Designing a nanobody against a DUF2132 domain-containing protein

The target, from a DUF2132 domain-containing protein: MPQEQPNNPLHGITLAQILEQLVQHYGWQELAERIPINCFRSNPSLKSSLTFLRKTPWARERVEGLYLKLRRQTQS

The starting nanobody: QWQLVESGGGLVQAGGSLRLSCTASGRTYVGGNMGWYRQTAGNEREWVAFINGLGQIKYADSVKGRFTISRDNAKNTVYLQMNSLKPEDTAVYYCARIIYFLRTGHETHAWGQGTPVTVSS

Predicted structure:
């Protein structure tokens, strides 16, 4: 199995908090361009998007990755 | 090269109204964290209004009830409707894309060029 980093950079942060911050920062239109999934494009909402992401590991990984990229940029 | 361009400033008498526009060009979107700021000579920029990608809106106390921020994503434009203008509203007005990191409270800004507003008494 691949070795995880010793400190998970998402520890203590919920998926709901991640998505909320991404939507606050980008808005739905830009978020959909960066992660092209239908729940961000068609009648987007936090509730519907969280439902999808919780059931869809590859999409959740894309969302978490984008959040980590954003956090690194704003912390520098 | 992308940028934010403000327009709609000018000279207006006290009690009057102006509508400012902030249009983004290139690959810049206004659908996220956006704000209006203003600056008088010799002072730091003062926050005026804020809107985020969820449509949540905040105003500085000095402008509440008089100013309204709005957004038209199809036109890639943010607006500031300024009513009941007072001489103390005289400033250069800037729009900005704001990176607000909730965990740290940090802000960084991509600024427009500014549009001057003068309110005569």

The site comprises a mostly helical stretch of the target from Glu20 to Glu33, nearby Leu46, and a helix bearing Tyr67, Leu70 and Arg71 that leads into a tail, Gln73 to Ser76. The binder meets it with three loops, CDR1, CDR2 and CDR3. Numbering is sequential along each chain and follows no antibody scheme.

Every structure here is predicted, and every verdict on binding is computed from those models rather than measured. Each mutant is built on and compared with the best design so far, called the incumbent.

1. Q: What does p.Gly31Trp do in the binder's CDR1? A: The mutant ranks lower, and the starting design stays. Gly31 only grazes target Tyr26 and Gly27, and with tryptophan the complex cannot be modelled reliably. The large ring probably lacks room so near the target's backbone.

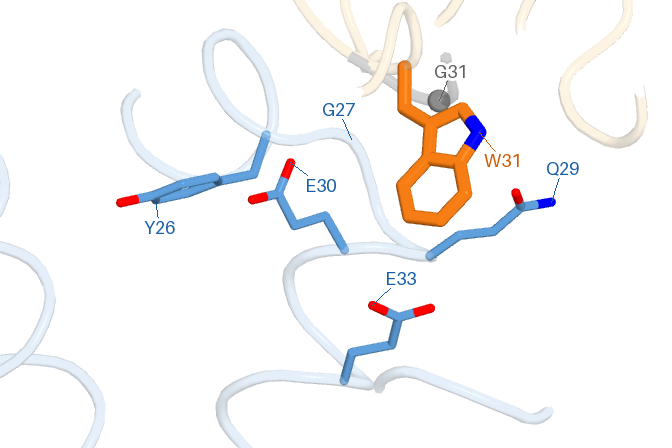
Position 31 in p.Gly31Trp, with the old residue gray, the new one orange, and target Tyr26, Gly27 and Glu30 blue. Here and below, any dashes link polar atoms that lie close in one sampled model; the discussion ignores those that don't recur across predictions.

2. Q: How does p.Gly31Ser fare at the same position? A: Predicted binding is far stronger, and this becomes the incumbent. Serine hydrogen-bonds to the backbone of target Tyr26 and Glu30 and rests against Gly27. Its side chain appears small enough to fit while offering a hydroxyl that glycine lacks.

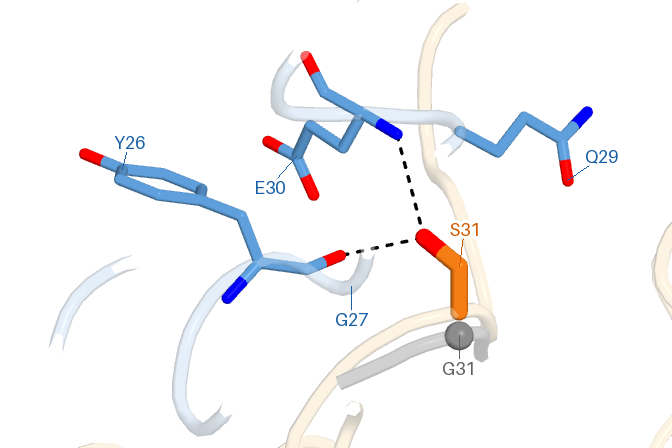
The replacement p.Gly31Ser beside target Tyr26, Gly27 and Glu30.

3. Q: What follows from p.Arg103Thr in CDR3? A: The rank hardly moves, so arginine stays. Arg103 lies against target Gln75, whereas threonine finds no lasting partner. That contact with the tail seems to contribute little.

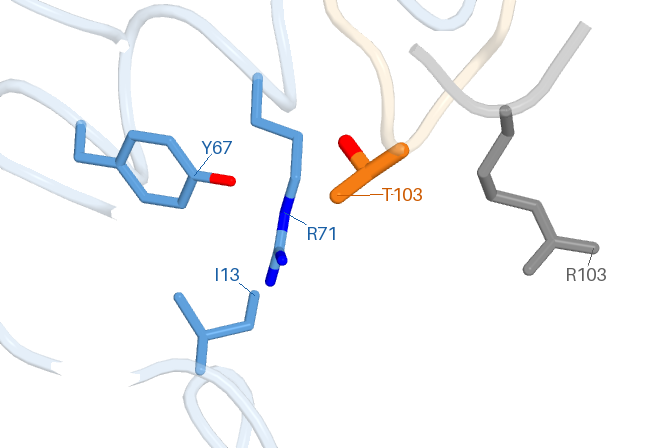
The p.Arg103Thr site near target Tyr67 and Arg71, with the old binder overlaid on the new pose.

4. Q: What happens when p.Asn33Leu in CDR1 joins p.Phe101Asn in CDR3? A: The pair is predicted to be harmless, but is not adopted. Position 33 keeps its hydrogen bond to target His25, which uses only backbone atoms. Asn101 largely gives up the ring's contact with target Thr74, while binder Leu102 gains packing against target Tyr67, Leu70 and Arg71, perhaps in compensation.

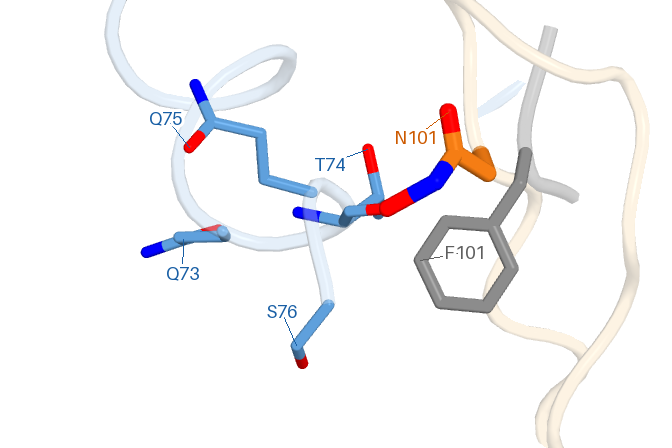
The replacement p.Phe101Asn alongside target Gln73 to Ser76.

5. Q: How about p.Gly32Leu in CDR1 with p.Gly53Tyr in CDR2? A: This mutant ranks far lower and is dropped. In the incumbent, Gly32 and Gly53 bond backbone to backbone with target Tyr26 and Gln24, respectively. The mutant has no dependable placement. Such close approaches may leave no space for side chains, though either replacement could be responsible.

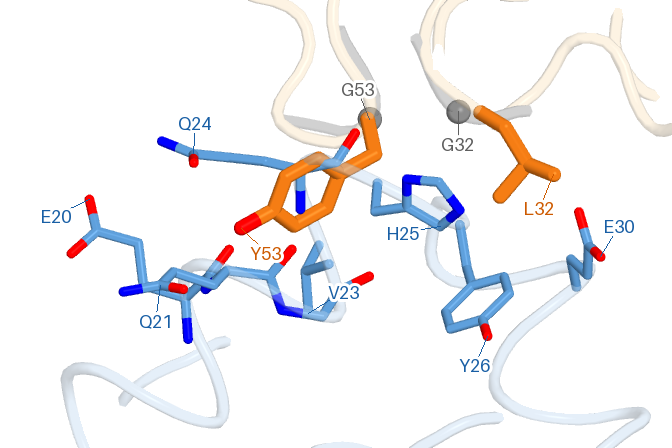
The replacements p.Gly32Leu and p.Gly53Tyr, overlaid on the incumbent's pose near target Gln24, His25 and Tyr26.

6. Q: What do p.Tyr100Arg and p.Phe101Asn do together in CDR3? A: The modelled interaction gets stronger, and both carry forward. Position 100 only skims target Thr74, before and after. Asn101 keeps the packing on Thr74, adds a hydrogen bond to its backbone and reaches Gln75, while binder Leu102 picks up target Tyr67. An amide plausibly suits this polar tail, but it brings no gain in mutant 4, so the credit stays with the pair.

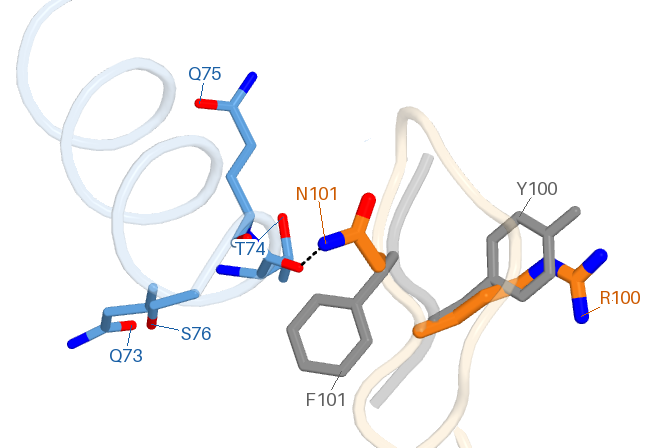
The replacements p.Tyr100Arg and p.Phe101Asn by target Gln73 to Ser76.

7. Q: Where do p.Ile99Phe and p.Leu102Phe, both in CDR3, leave the design? A: It ranks higher and becomes the incumbent. Phe99 retains target His25 and adds Ser76. Where Leu102 meets target Tyr67 and Arg71, Phe102 also reaches Gln21, Leu22, His25 and Leu70, and bonds backbone to backbone with Leu70. Binder Asn101 shifts its hydrogen bond from target Thr74 to Gln73. Fuller packing between the helices may explain the gain, although neither replacement is tested alone.

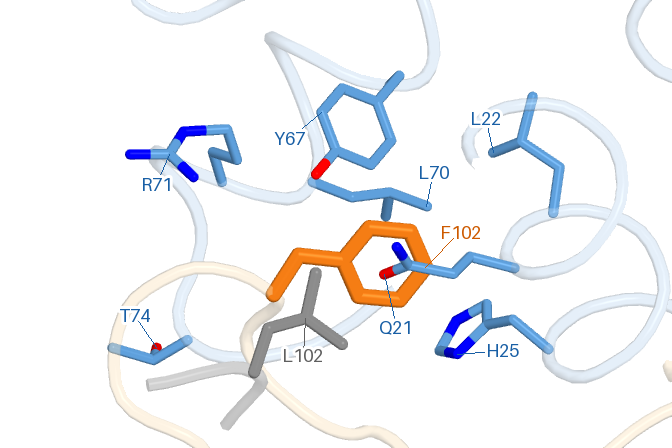
The replacement p.Leu102Phe among target Leu22, His25, Tyr67, Leu70 and Arg71.

8. Q: What comes of p.Ser31Gln in CDR1 plus p.Gly53Ala in CDR2? A: They are predicted to impair binding severely and are discarded. Ser31 bonds to the target backbone at Tyr26 and Glu30, and Gly53 at Gln24, but the mutant yields no trustworthy arrangement. Both residues grow, so crowding at either is plausible.

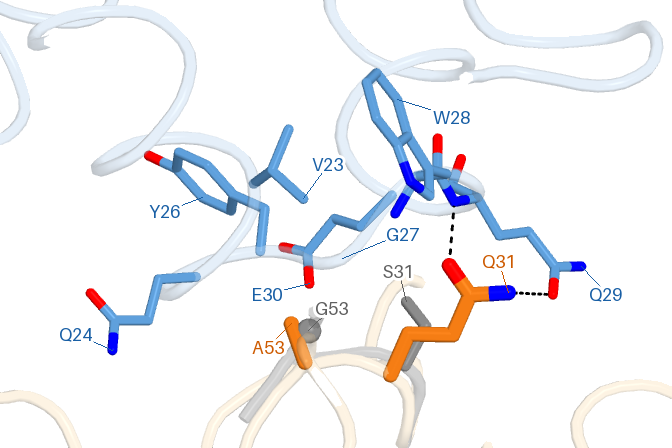
The replacements p.Ser31Gln and p.Gly53Ala near target Gln24, Tyr26 and Glu30.

9. Q: How does CDR3 respond to p.Phe99Tyr with p.Phe102Leu? A: Predicted binding is about the same, and the incumbent stands. Tyr99 still contacts target His25, trading Ser76 for Thr74 and Gln75. Leu102 loses target Gln21, Leu22 and His25 but keeps Tyr67, Leu70, Arg71 and the backbone bond. Either those retained contacts suffice or the tyrosine makes up the difference.

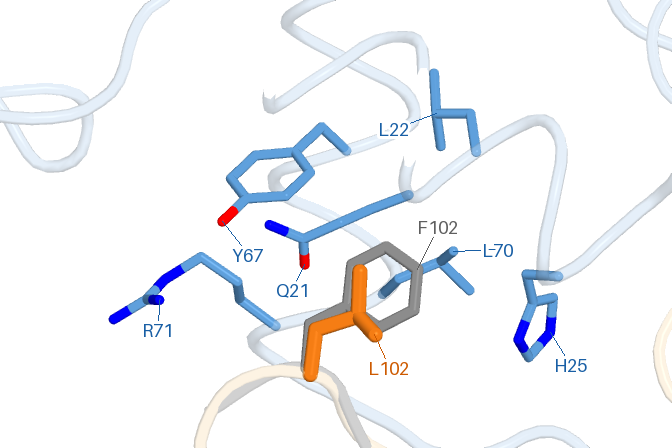
The replacement p.Phe102Leu with target Leu22, Tyr67, Leu70 and Arg71.

10. Q: What is the effect of p.Gly32Ala in CDR1 with p.Arg103Trp in CDR3? A: The modelled interaction gets much weaker, so neither is kept. Tryptophan leans on target Arg71 as arginine does. Ala32 touches target Tyr26 but loses glycine's backbone bond to it, and neighbouring Ser31 loses its hold on target Tyr26, Gly27 and Glu30. This suggests that even a methyl group displaces CDR1, though tryptophan may share the blame.

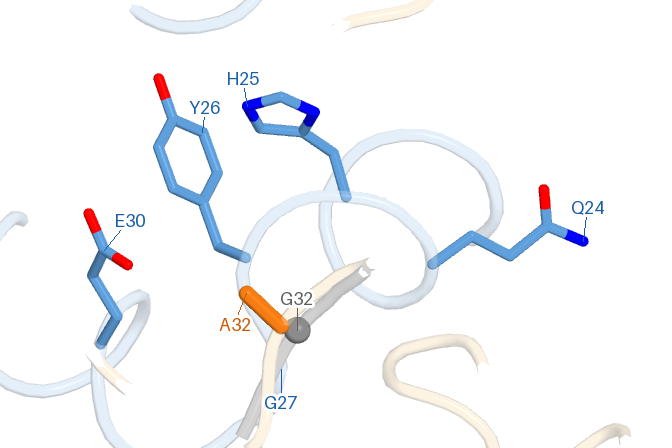
The replacement p.Gly32Ala facing target Tyr26, Gly27 and Glu30.

11. Q: And p.Tyr29Lys in CDR1 together with p.Asn52Ser in CDR2? A: The mutant ranks lower and is set aside. Tyr29 lies across target Gln29, Glu30 and Glu33, hydrogen-bonding to the last. Lysine forms a salt bridge with Glu33 but leaves Gln29, and the shorter Ser52 nearly loses asparagine's contact with target Gln24. The new charge pair apparently fails to repay the lost packing.

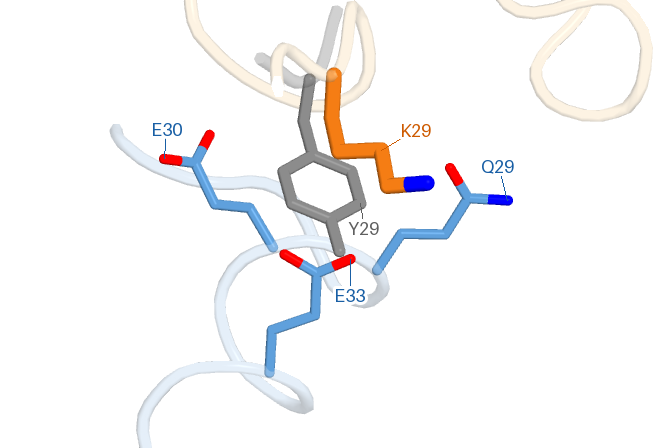
The replacement p.Tyr29Lys opposite target Gln29, Glu30 and Glu33.

12. Q: What if CDR3 takes p.Arg100Asp and p.Arg103Asn? A: Predicted binding is far weaker, and both arginines stay. Position 100 has only marginal contact either way, and Asn103 loosens the packing against target Arg71. Nearby, Phe99 loses target Ser76, Phe102 loses Leu22, and Asn101 switches its bond from Gln73 to Thr74. A shifted loop or its reduced positive charge might matter, but the contacts do not fully explain so large a drop.

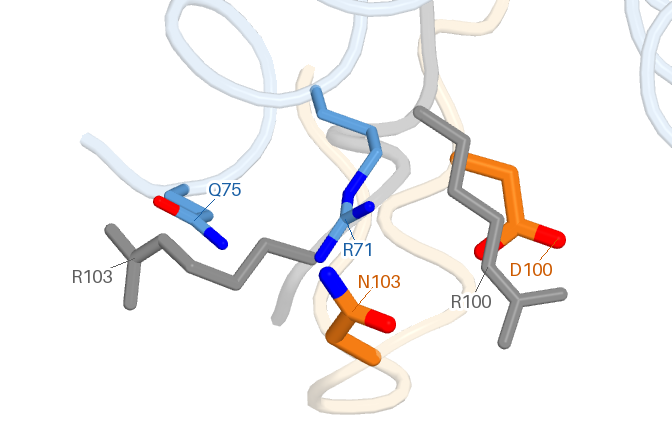
The replacements p.Arg100Asp and p.Arg103Asn with target Arg71 and Gln75.

13. Q: How do p.Asn52Thr and p.Gly53Ser fare in CDR2? A: They are predicted to be very harmful and go no further. Asn52 packs against target Gln24 while Gly53 bonds to its backbone, and the mutant cannot be placed with confidence. Every mutant that replaces Gly53 behaves this way, which points to a need for glycine, although each carries another replacement too.

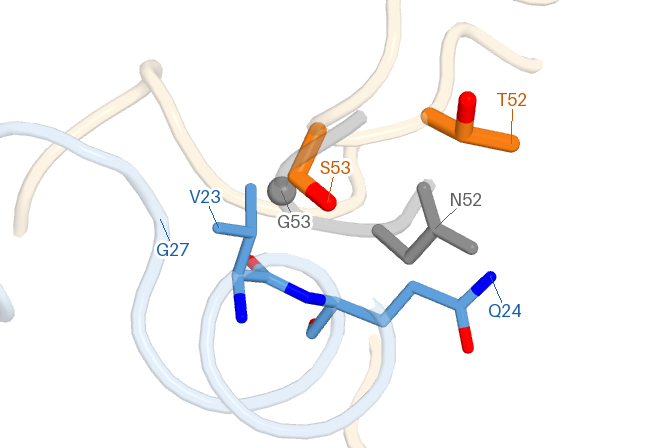
The replacements p.Asn52Thr and p.Gly53Ser around target Val23, Gln24 and Gly27.

14. Q: What do p.Arg97Trp and p.Phe102Tyr bring to CDR3? A: The modelled interaction gets weaker, leaving the incumbent in place. Trp97 keeps a hydrogen bond to the backbone of target His25 and adds packing, but forfeits the salt bridge to Glu30. Of phenylalanine's partners, Tyr102 retains only target Gln21. The lost charge pair, or a hydroxyl ill suited to a largely nonpolar patch, could account for this.

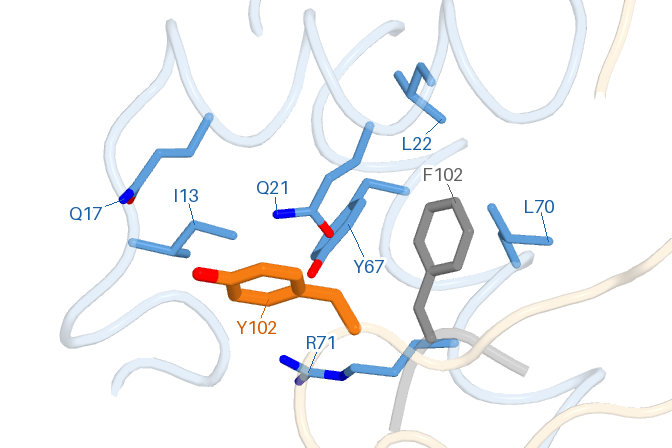
The replacement p.Phe102Tyr near target Gln21, Leu22, Tyr67 and Leu70.

15. Q: Where does p.Arg27His in the binder's CDR1 rank? A: It comes out about level, and arginine is retained. Neither residue engages the target consistently, so there is probably little at stake here.

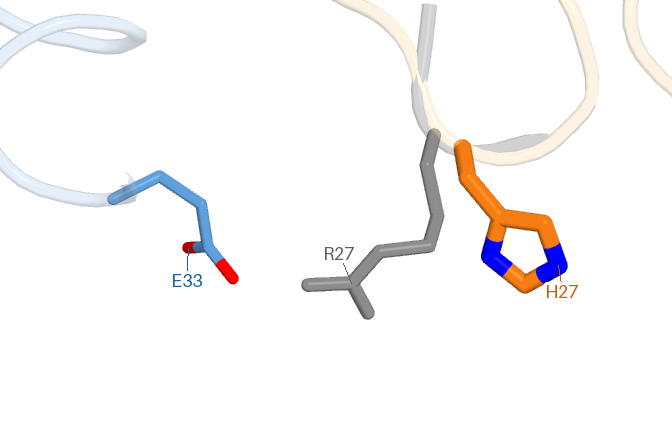
The replacement p.Arg27His shown with target Glu33.

16. Q: What does p.Leu54Tyr do in CDR2? A: It is predicted to impair binding and is not kept. Leucine nestles against target Glu20, Val23, Gln24 and Leu46. Tyrosine exchanges the Glu20 packing for a hydrogen bond to that residue's backbone and keeps the rest. The contacts offer no clear explanation, though leucine may simply fit better.

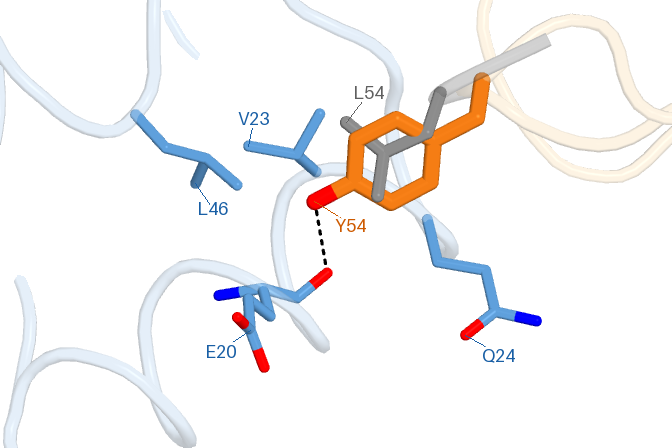
The replacement p.Leu54Tyr amid target Glu20, Val23, Gln24 and Leu46.

17. Q: How does CDR1 take p.Ser31Thr? A: Predicted binding scarcely changes, so serine stays. Threonine preserves the bond to the backbone of target Tyr26, loses the one to Glu30, and touches Gln29 in place of Gly27. A small hydroxyl-bearing residue that reaches Tyr26 seems sufficient.

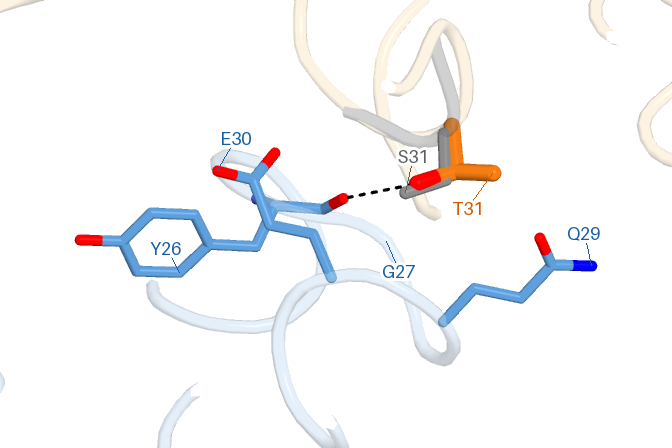
The replacement p.Ser31Thr next to target Tyr26, Gly27, Gln29 and Glu30.

18. Q: What results from p.Phe99Leu in CDR3? A: The mutant ranks about the same, and the incumbent holds. Phe99 rests on target His25 and Ser76, whereas leucine merely brushes His25. The ring's packing therefore looks dispensable in this setting.

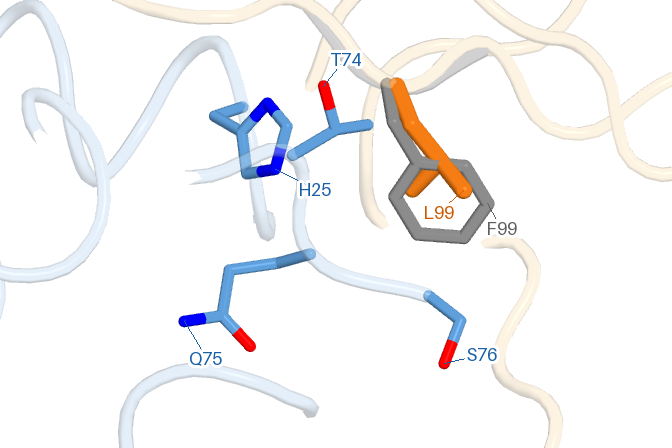
The replacement p.Phe99Leu by target His25 and Ser76.

The best design overall is mutant 7, which ranks far higher than the start and carries p.Gly31Ser, p.Ile99Phe, p.Tyr100Arg, p.Phe101Asn and p.Leu102Phe.

Its sequence: QWQLVESGGGLVQAGGSLRLSCTASGRTYVSGNMGWYRQTAGNEREWVAFINGLGQIKYADSVKGRFTISRDNAKNTVYLQMNSLKPEDTAVYYCARIFRNFRTGHETHAWGQGTPVTVSS

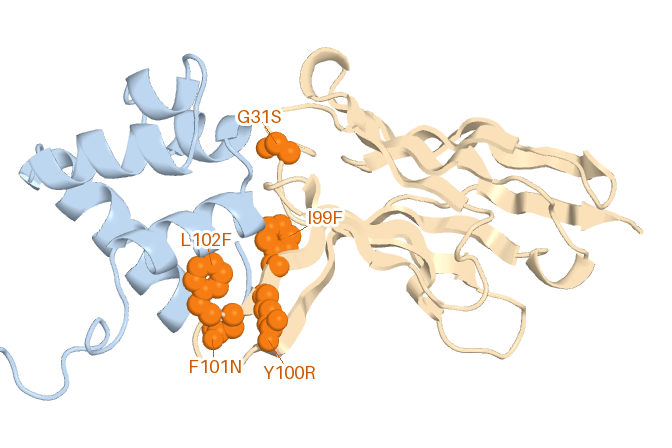
The whole final complex, with the target pale blue, the binder pale orange and side chains that differ from the start as orange spheres.

The predictions favor a binder whose backbone lies close against target Gln24, His25 and Tyr26, bonding through binder positions 53, 33 and 32. Glycine appears to suit 32 and 53, with serine or threonine at 31 to add a hydroxyl. Around this core, they favor Tyr29 against target Glu30 and Glu33, Arg97 paired with Glu30, Asn52 on Gln24, and Leu54 on Val23 and Leu46. Of these surrounding positions, only 54 is tested alone.

In CDR3, the models prefer a nonpolar residue at 102, phenylalanine or perhaps leucine, against target Tyr67, Leu70 and Arg71, along with the Arg100 and Asn101 pair near the tail. Binder positions 27 and 99 tolerate the alternatives tried. The single replacements to avoid are tryptophan at 31 and tyrosine at 54. The paired ones warn against removing the arginines at both 100 and 103, combining Trp97 with Tyr102 or Lys29 with Ser52, and above all adding a side chain at 32 or 53.